Designing a minibinder for the flagellar rod protein FlgC

The target is flagellar basal-body rod protein FlgC from Chlamydiia: MINDIFRSSRVAASGLKAGRTWMNTISNNLANMNSVDTGKKAKDGNYVPYAREVPVFAKVLSEEFRRSKVNGNVVNGVEVKRVAHLDDNVRKVYDPSHPAARRAGTQDAGYVYYPNVSVAQEMSDMRMAAAFYEANLSVIAISKQMTEQALSISRRA

The starting binder: SKIKKEAKEELKFLNEELEETLKEKKEFVNNGIKKMIKSILSSDDDTPESKEAKKAKVEFLKELAKHFKERRKKIKKMLKKGKKELKKAE

Predicted complex (target, then binder):
């Protein structure tokens, strides 16, 4: 009972951190969906737009999770190994008067390159990321309540 | 008592996770959600369907901010109780 609580809390803690990072990447993408100027310049002198962030998830294997013969596999947590920055498939909008319009003599002159951020997809992902985050937080809350009960019983002994 | 030692260490771990959560949720609501709403409202889509879609997205983000604010209040109460229980065990 108590060891199962500790194992599940470690899994939930890893999921909580991963869910937070996931929500942050979505927040950054939505906040920067029109960011055509990151302050960097490409080799041809054109503005570099914001690169969409995508979390890369990985399993976390921990010897702490091996508690029983019946549990034949190590219980896996989840982490964001890295945040990838995707700069392909930009949205191109013809607007030659825009300060970030691409320079004459370069590819797509007169176009502004916008980040490839789909608001609909990011909002759908936010629903999933928030639900994932809250599910893991609920496990932490339950584990804490049970741990407090176990500690209270130990004091009375 | 092995159980008491393990429960005390676990409660300390859980309290630390909840403290991190309080900080992260405050920052996400104050900076992340507000910026997302601003970006959605400033987007250049003029159709009536787009206006309803914007409204639905903004309402979802406002409800999410309200949910996280309420969760932070509950976490603060849980954290106060957890710190008190940890002190009693020491």
């Amino acid at each position: 009972m108590i060891n199962d609580i500790f194992r599940s809390s470690r899994v939930a803690a890893s999921g909580l951190k991963a869910g937070r990072t996931w929500m942050n990447t979505i927040s950054n993408n939505l906040a920067n969906m029109n960011s055509v100027d990151t302050g960097k310049k490409a080799k041809d002198g054109n503005y570099v737009p914001y690169a969409r962030e995508v979390p890369v998830f990985a399993k976390v294997l921990s010897e702490e999770f091996r508690r029983s013969k019946v549990n034949g596999n190590v219980v896996n947590g989840v982490e964001v190994k890295r945040v990838a920055h995707l700069d392909d498939n930009v949205r191109k909008v013809y607007d030659p008067s825009h300060p970030a319009a691409r320079r004459a003599g370069t590819q797509d002159a007169g176009y502004v390159y916008y980040p490839n951020v789909s608001v609909a997809q990011e909002m759908s992902d936010m629903r999933m990321a928030a639900a994932f985050y809250e599910a893991n937080l609920s496990v932490i809350a339950i584990s804490k309540q049970m741990t407090e009960q176990a500690l209270s019983i130990s004091r009375r002994a | 008592s092995k159980i008491k030692k393990e429960a005390k260490e676990e409660l300390k771990f859980l309290n630390e996770e909840l403290e991190e959560t309080l900080k992260e949720k405050k920052e996400f609501v104050n900076n992340g959600i507000k910026k997302m709403i601003k970006s959605i409202l400033s987007s250049d889509d003029d159709t009536p369907e787009s206006k309803e879609a914007k409204k639905a997205k903004v309402e979802f983000l406002k409800e999410l901010a309200k949910h996280f604010k309420e969760r932070r209040k509950k976490i603060k109460k849980m954290l106060k109780k957890g710190k008190k229980e940890l002190k009693k065990a020491e």

Every structure and outcome here comes from computation, and none from measurement.

If the starting binder, our first template, acquires Met36Leu, Ser43His and Glu85Asp, which way does binding move? Prediction: sharply downward. In the binder's first helix, Met36 lies against target Ser27, Leu30 and Met126, whereas the shorter leucine reaches only Leu30. In the second helix, Asp85 loses glutamate's salt bridge to target Arg155 and sits near the like-charged Glu148. Loop residue His43 finds no steady partner.

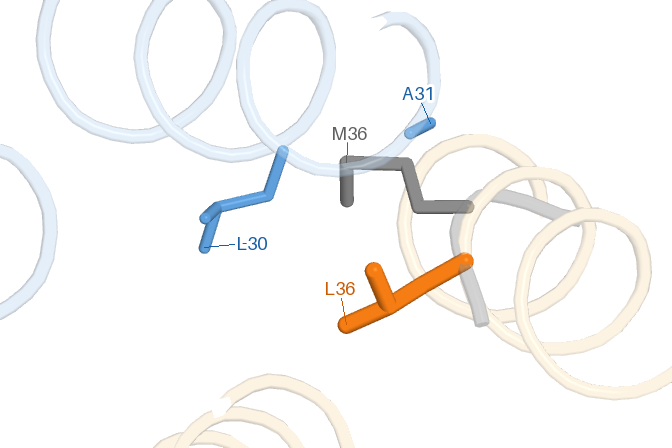
Met36Leu near target Leu30 and Ala31, with the old binder overlaid on the new pose; in close-ups, old side chains are gray, new ones orange and target residues blue. Throughout, dashed lines are the polar contacts of just the one model drawn; some don't hold up in repeat predictions, and the text doesn't count them.

Do Phe28Gln, Met78Ile and Glu85Asp reduce affinity? Prediction: yes, greatly. The complex cannot be modelled reliably, so the new contacts are unknown. In the template, Phe28 rests on target Met23 and Met126, and Met78 on target Ala141 and Lys144. Putting a polar amide against two methionines plausibly contributes.

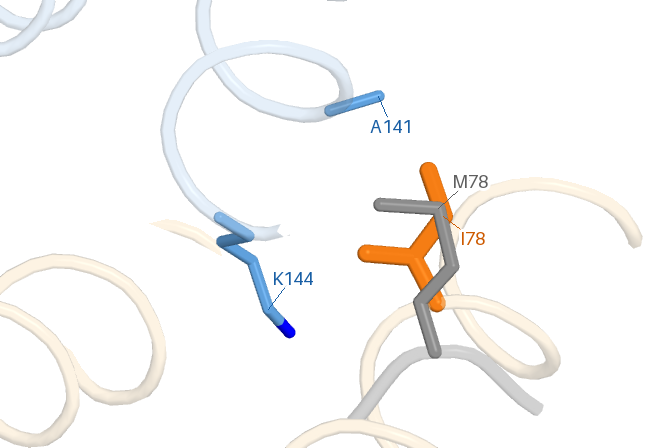
Met78Ile with target Ala141 and Lys144.

How does a design with Glu10Gln, Leu11Tyr and Phe28Gln compare with the template? Prediction: it falls far short. Tyr11 extends leucine's contacts to target Thr147 and Leu151 and hydrogen-bonds to Glu148. However, Gln10 gives up target Thr147 and the salt bridge to Arg10, while Gln28 leaves both methionines. That second setback with Gln28 suggests the patch needs a nonpolar partner.

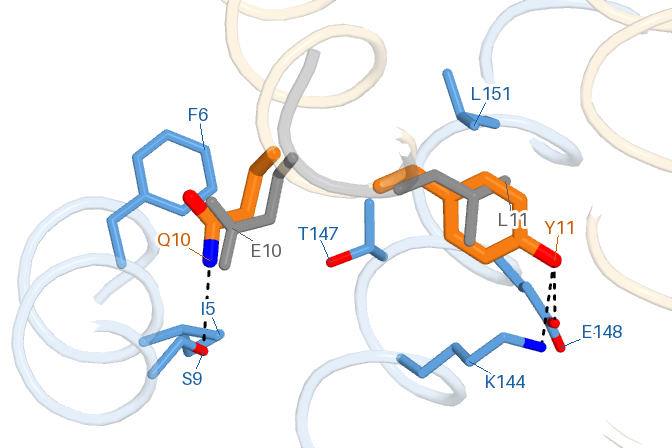
Leu11Tyr and Glu10Gln with target Phe6, Ser9, Thr147, Glu148 and Leu151.

In which direction do Glu10Gln, His67Leu and Glu85Ala shift binding? Prediction: no appreciable change, so the template stays. Gln10 keeps glutamate's contacts with target Phe6, Ser9 and Thr147. The salt bridges to target Arg10 and Arg155 disappear, as does the hydrogen bond from binder His67 to target Glu134, so these links appear dispensable here.

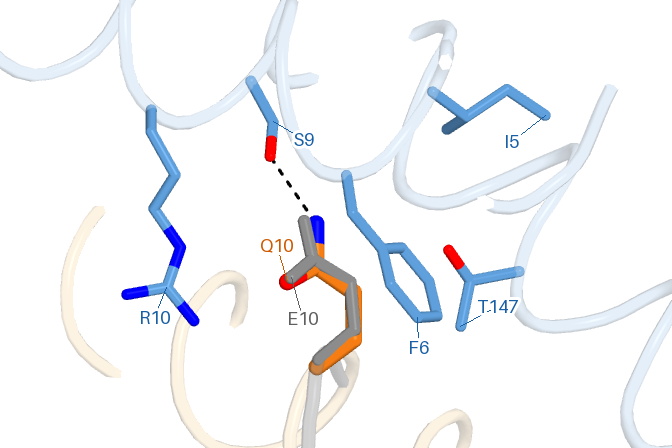
Glu10Gln with target Phe6, Ser9, Arg10 and Thr147.

Can Glu6Leu, Lys57Asp and Glu85Ala be regarded as beneficial? Prediction: yes, and this design becomes the template. In the second helix, Lys57 lies against target Val119 and Met123; aspartate keeps Met123 and adds a salt bridge to Arg127. Leu6 offers target Phe6 a greasier neighbor than glutamate, and Ala85 makes only glancing contact. The charge reversal is an attractive explanation, but it is not tested alone.

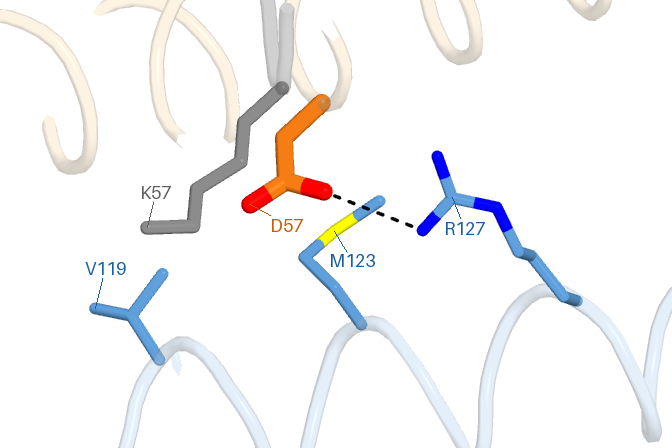
Lys57Asp with target Val119, Met123 and Arg127.

How do Leu6Gln, Ile40Leu and Lys81Arg look for binding? Prediction: unremarkable, with binding about the same and none carried forward. Gln6 still meets target Phe6, suggesting that leucine is not essential there. At the end of the first helix, Leu40 keeps target Val119 but loses Met123, while Arg81 leans more firmly on target Glu148.

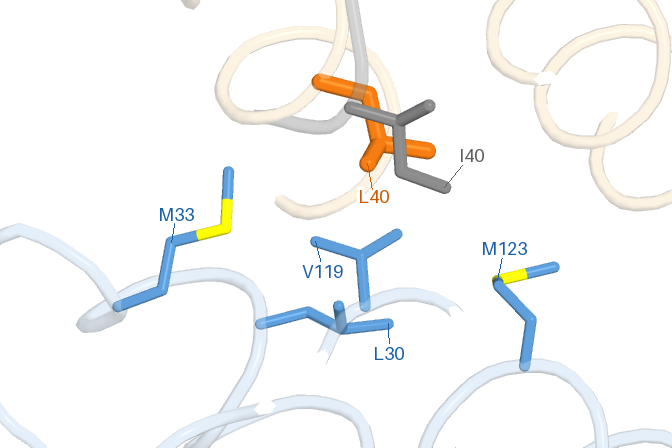
Ile40Leu with target Leu30, Met33, Val119 and Met123.

Suppose the template takes on Glu10Arg, Glu17Asp, Ala56Arg and Leu61Ala: where does binding go? Prediction: steeply down. The binder's new Arg10 faces the target's own Arg10, turning attraction into likely repulsion, and loses its hydrogen bond to Ser9. The shorter Asp17 drops a salt bridge to target Lys17, Ala61 no longer reaches target Met123, and Arg56 gains no steady contact.

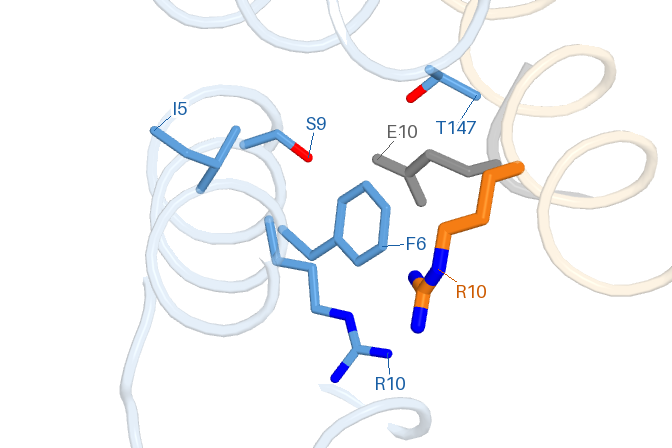
Glu10Arg with target Phe6, Ser9, Arg10 and Thr147.

Is affinity reduced by Lys4Gly, Ala7Trp and Gly82Glu? Prediction: no, it stays about level, and the template stands. Early in the first helix, Ala7 touches only target Leu151; tryptophan also covers Ile2, Ile5, Phe6, Thr147 and Ala150. Gly4 loosens contact with target Ser154, and Glu82 pairs with target Lys144 but approaches the negative Glu148. Gains and losses may cancel.

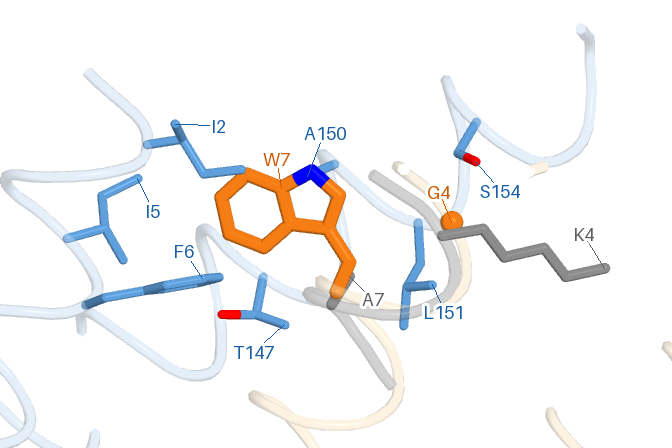
Ala7Trp and Lys4Gly with target Ile2, Ile5, Phe6, Thr147, Ala150, Leu151 and Ser154.

How does the design carrying Glu10Pro, Leu18Pro and Ile40Lys measure up? Prediction: far below the template, with no trustworthy model of the complex. Proline lacks the backbone hydrogen that a helix needs, so two in the first helix probably distort it. Lys40 also puts a charge where isoleucine meets the target's nonpolar Val119 and Met123.

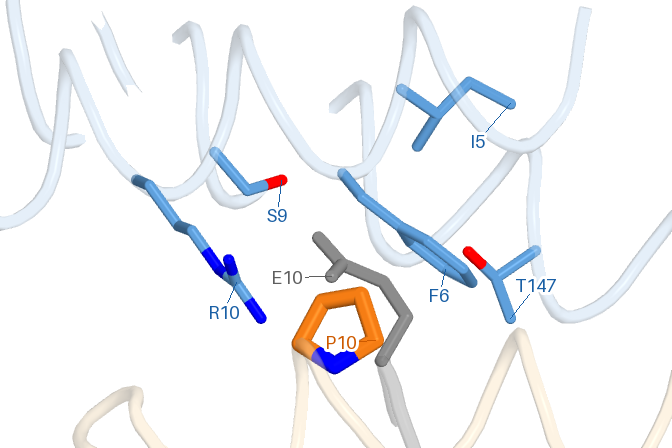
Glu10Pro with target Phe6, Ser9, Arg10 and Thr147.

What direction does binding take with Leu6Val, Asn15Trp and Arg71Tyr? Prediction: downward, by a wide margin. From the second helix, Arg71 forms a salt bridge with target Glu134, hydrogen-bonds to Ser138 and lies along Leu137. Tyrosine preserves only the Leu137 contact, making the lost polar links the likeliest cause. Val6 still meets target Phe6, and Trp15 has no lasting partner.

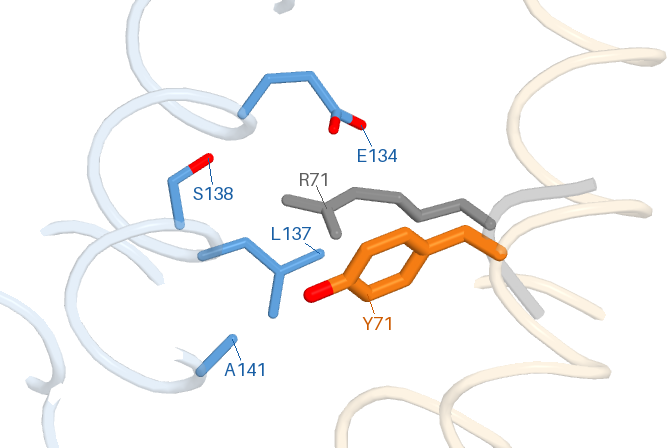
Arg71Tyr with target Glu134, Leu137, Ser138 and Ala141.

Do Ala7Ser, Leu14Ile, Ser39Ala and Ser43Thr benefit engagement of the target? Prediction: no, they are inconsequential together and are not kept. Ser7 stays on target Leu151, and Ile14 holds target Ser143 and Lys144 while losing Ile140. Ala39 exchanges a hydrogen bond to the backbone of target Leu30 for nonpolar contact, and Thr43 settles against target Met33. These modest changes largely preserve the fit.

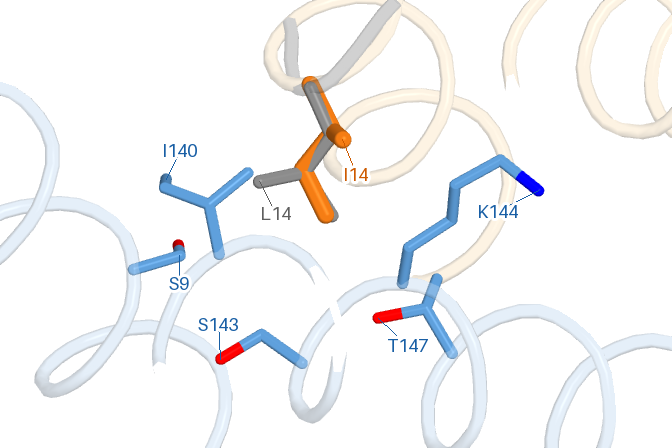
Leu14Ile with target Ile140, Ser143 and Lys144.

What is the outlook with Thr21Ala, Ile40Tyr, Met78Ile and Ala85Trp? Prediction: poor; binding deteriorates. Ala21 slackens contact with target Leu137, and Tyr40 loses target Met123. Branched Ile78 loses target Ala141 and a backbone hydrogen bond with Lys144, perhaps because it lacks methionine's reach. Trp85 meets target Glu148 and Ser152, apparently without making up the difference.

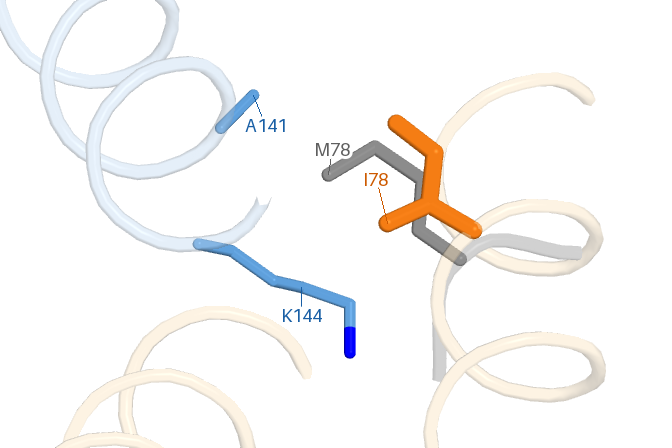
Met78Ile with target Ala141 and Lys144.

If Glu20Arg, Leu61Phe and Ile75Thr enter the template, which way does binding move? Prediction: probably nowhere, and the template remains. Phe61 broadens leucine's contact with target Met123 to include Leu30 and Met126, but binder Ile40 loses its hold nearby. Thr75 only grazes target Leu137, where isoleucine sits snugly, and the binder's Arg20 has no steady partner. Packing seems to be redistributed more than improved.

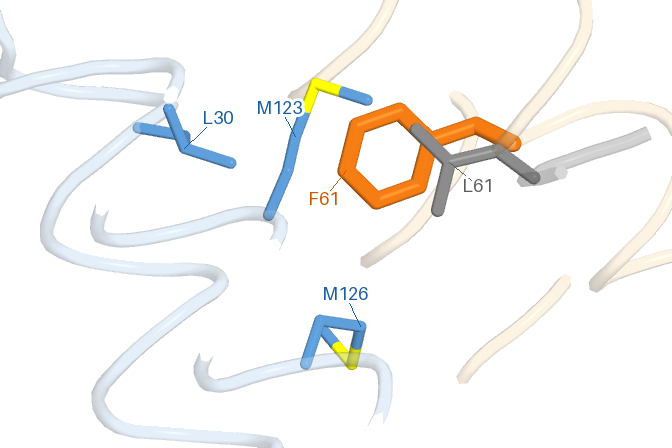
Leu61Phe with target Leu30, Met123 and Met126.

Do Leu6Lys, Leu14Phe, Leu18Ala and Ser43Asp lower affinity? Prediction: yes, they do. Phe14 adds target Ser9 and Thr147 to leucine's contacts, but one helical turn away, Ala18 abandons target Ile140 and Lys144. Lys6 still meets target Phe6, and Asp43 touches target Met33. The gap at binder position 18 is a plausible cost.

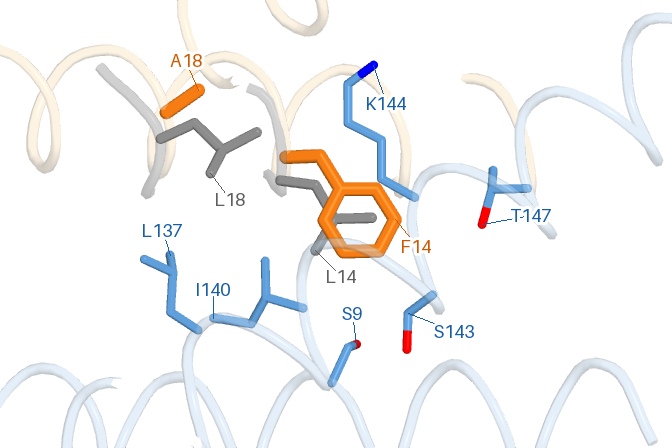
Leu14Phe and Leu18Ala with target Ser9, Ile140, Ser143, Lys144 and Thr147.

How does a design with Glu10Gln, Gly32Asn, Ser43Gln and Phe68Tyr compare in affinity? Prediction: it outperforms the template and replaces it. Gly32 can offer target Ser27 only a backbone hydrogen bond, whereas asparagine both hydrogen-bonds and nestles against it. Gln43 reaches from the loop to target Val119. Gln10 keeps glutamate's contacts except the salt bridge, while Tyr68 sits more loosely than phenylalanine against target Met23, Tyr133 and Glu134. Asn32 and Gln43 are plausible contributors, though neither is isolated.

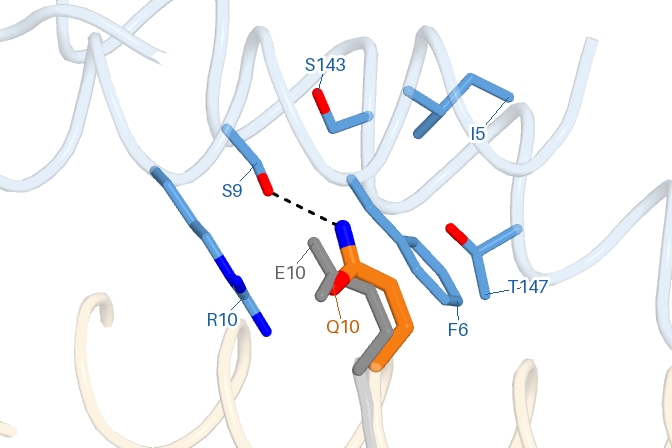
Glu10Gln with target Phe6, Ser9, Arg10 and Thr147.

Which way do Glu20Asp, Phe60Leu, Leu64Tyr and Leu79Phe send binding? Prediction: downward. Leu60 retains target Met123 and Arg127, and Tyr64 spreads from target Ala130 onto Met126 and Arg127. Meanwhile, binder Asp57 loses its salt bridge to Arg127, so remodelling this part of the second helix may disturb that pairing. Asp20 and Phe79 have little or no target contact.

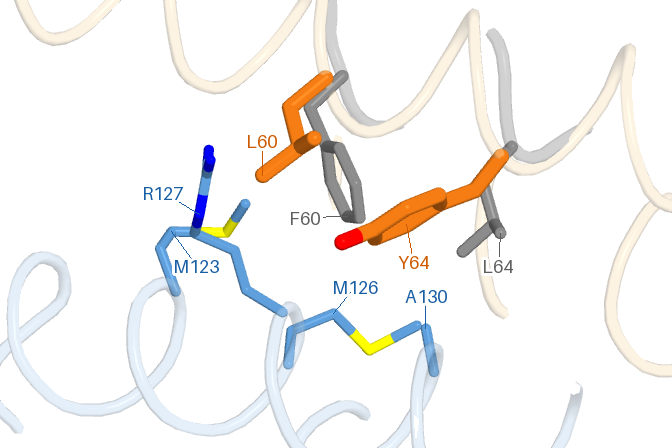
Phe60Leu and Leu64Tyr with target Met123, Met126, Arg127 and Ala130.

Can Lys25Tyr, Phe60His, Tyr68Val and Met78Phe be considered helpful? Prediction: no, together they are detrimental. Tyr25 gains a hydrogen bond to target Glu134, and His60 one to target Arg127, but the Asp57 salt bridge again disappears. Val68 loses even tyrosine's light contacts, and Phe78 keeps target Ala141 and Lys144 without the backbone hydrogen bond. The new bonds apparently fail to repay these losses.

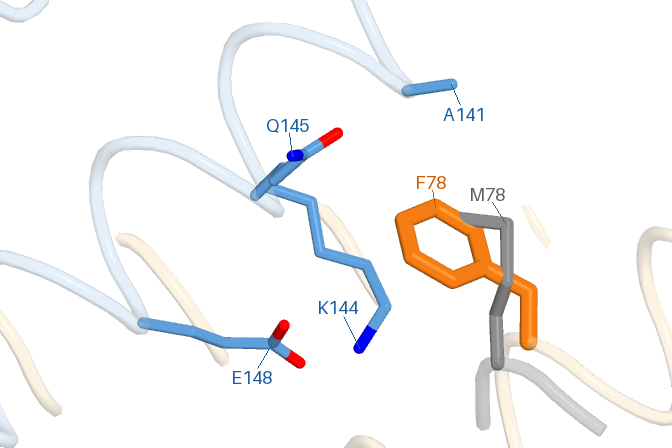
Met78Phe with target Ala141, Lys144, Gln145 and Glu148.

How do Leu18Ala, Thr21Phe and Leu64Phe look for binding? Prediction: very poor. Ala18 again vacates target Ile140 and Lys144. Phe21 forfeits threonine's hydrogen bond to target Tyr133 and its contact with Leu137. Phe64 reaches target Met23 and Met126, but binder Phe28 loses Met23, hinting that the two rings compete for space.

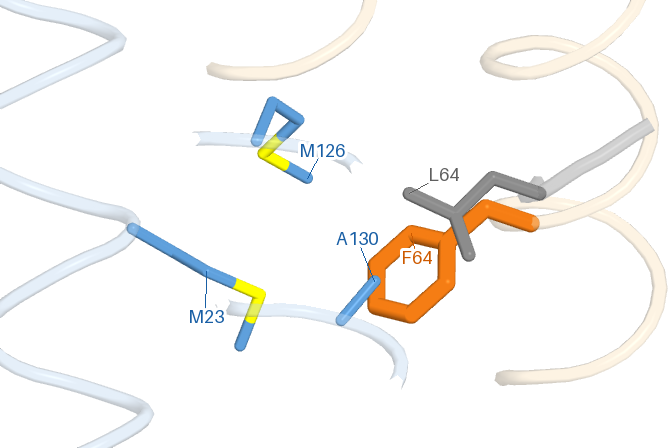
Leu64Phe with target Met23, Met126 and Ala130.

The best design overall carries Glu6Leu, Glu10Gln, Gly32Asn, Ser43Gln, Lys57Asp, Phe68Tyr and Glu85Ala. It has a confidently modelled interface and is predicted to bind better than the starting binder: SKIKKLAKEQLKFLNEELEETLKEKKEFVNNNIKKMIKSILSQDDDTPESKEAKKADVEFLKELAKHYKERRKKIKKMLKKGKKALKKAE

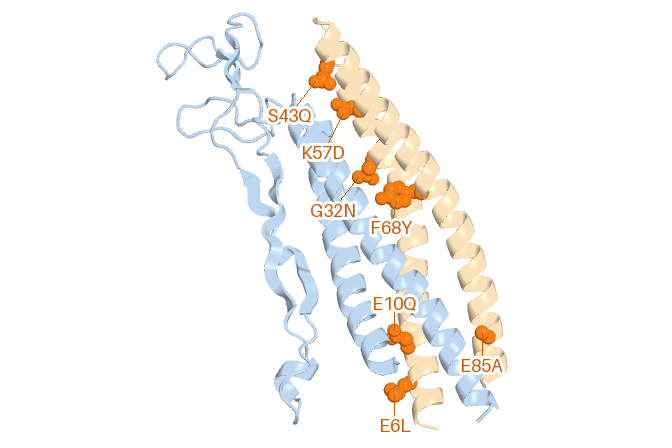
The final complex, with the target pale blue, the binder pale orange and side chains that differ from the start as orange spheres.

What does FlgC want from a binder? Since replacements always come in groups, preferences at single positions are inferences. The predictions favor two helices presenting a long nonpolar face: Leu14 and Leu18 against target Ile140 and Lys144, Phe28 and Met36 around target Met126, Ile40, Phe60 and Leu61 against target Met123, and flexible Met78 against target Ala141.

They also favor well-placed polar partners: Arg71 for target Glu134 and Ser138, Asp57 for target Arg127, Asn32 for target Ser27, Thr21 for target Tyr133 and Gln43 reaching target Val119. Binder position 10 accepts glutamate or glutamine beside target Ser9, while positions 6 and 7 seem tolerant.

The predictions argue against prolines within the first helix, arginine opposite target Arg10, aspartate at binder position 85 near target Glu148, glutamine at 28, alanine at 18 and aromatic rings at 64. Larger side chains often touch more of the target, but the predictions give no reason to enlarge one at the expense of an established contact.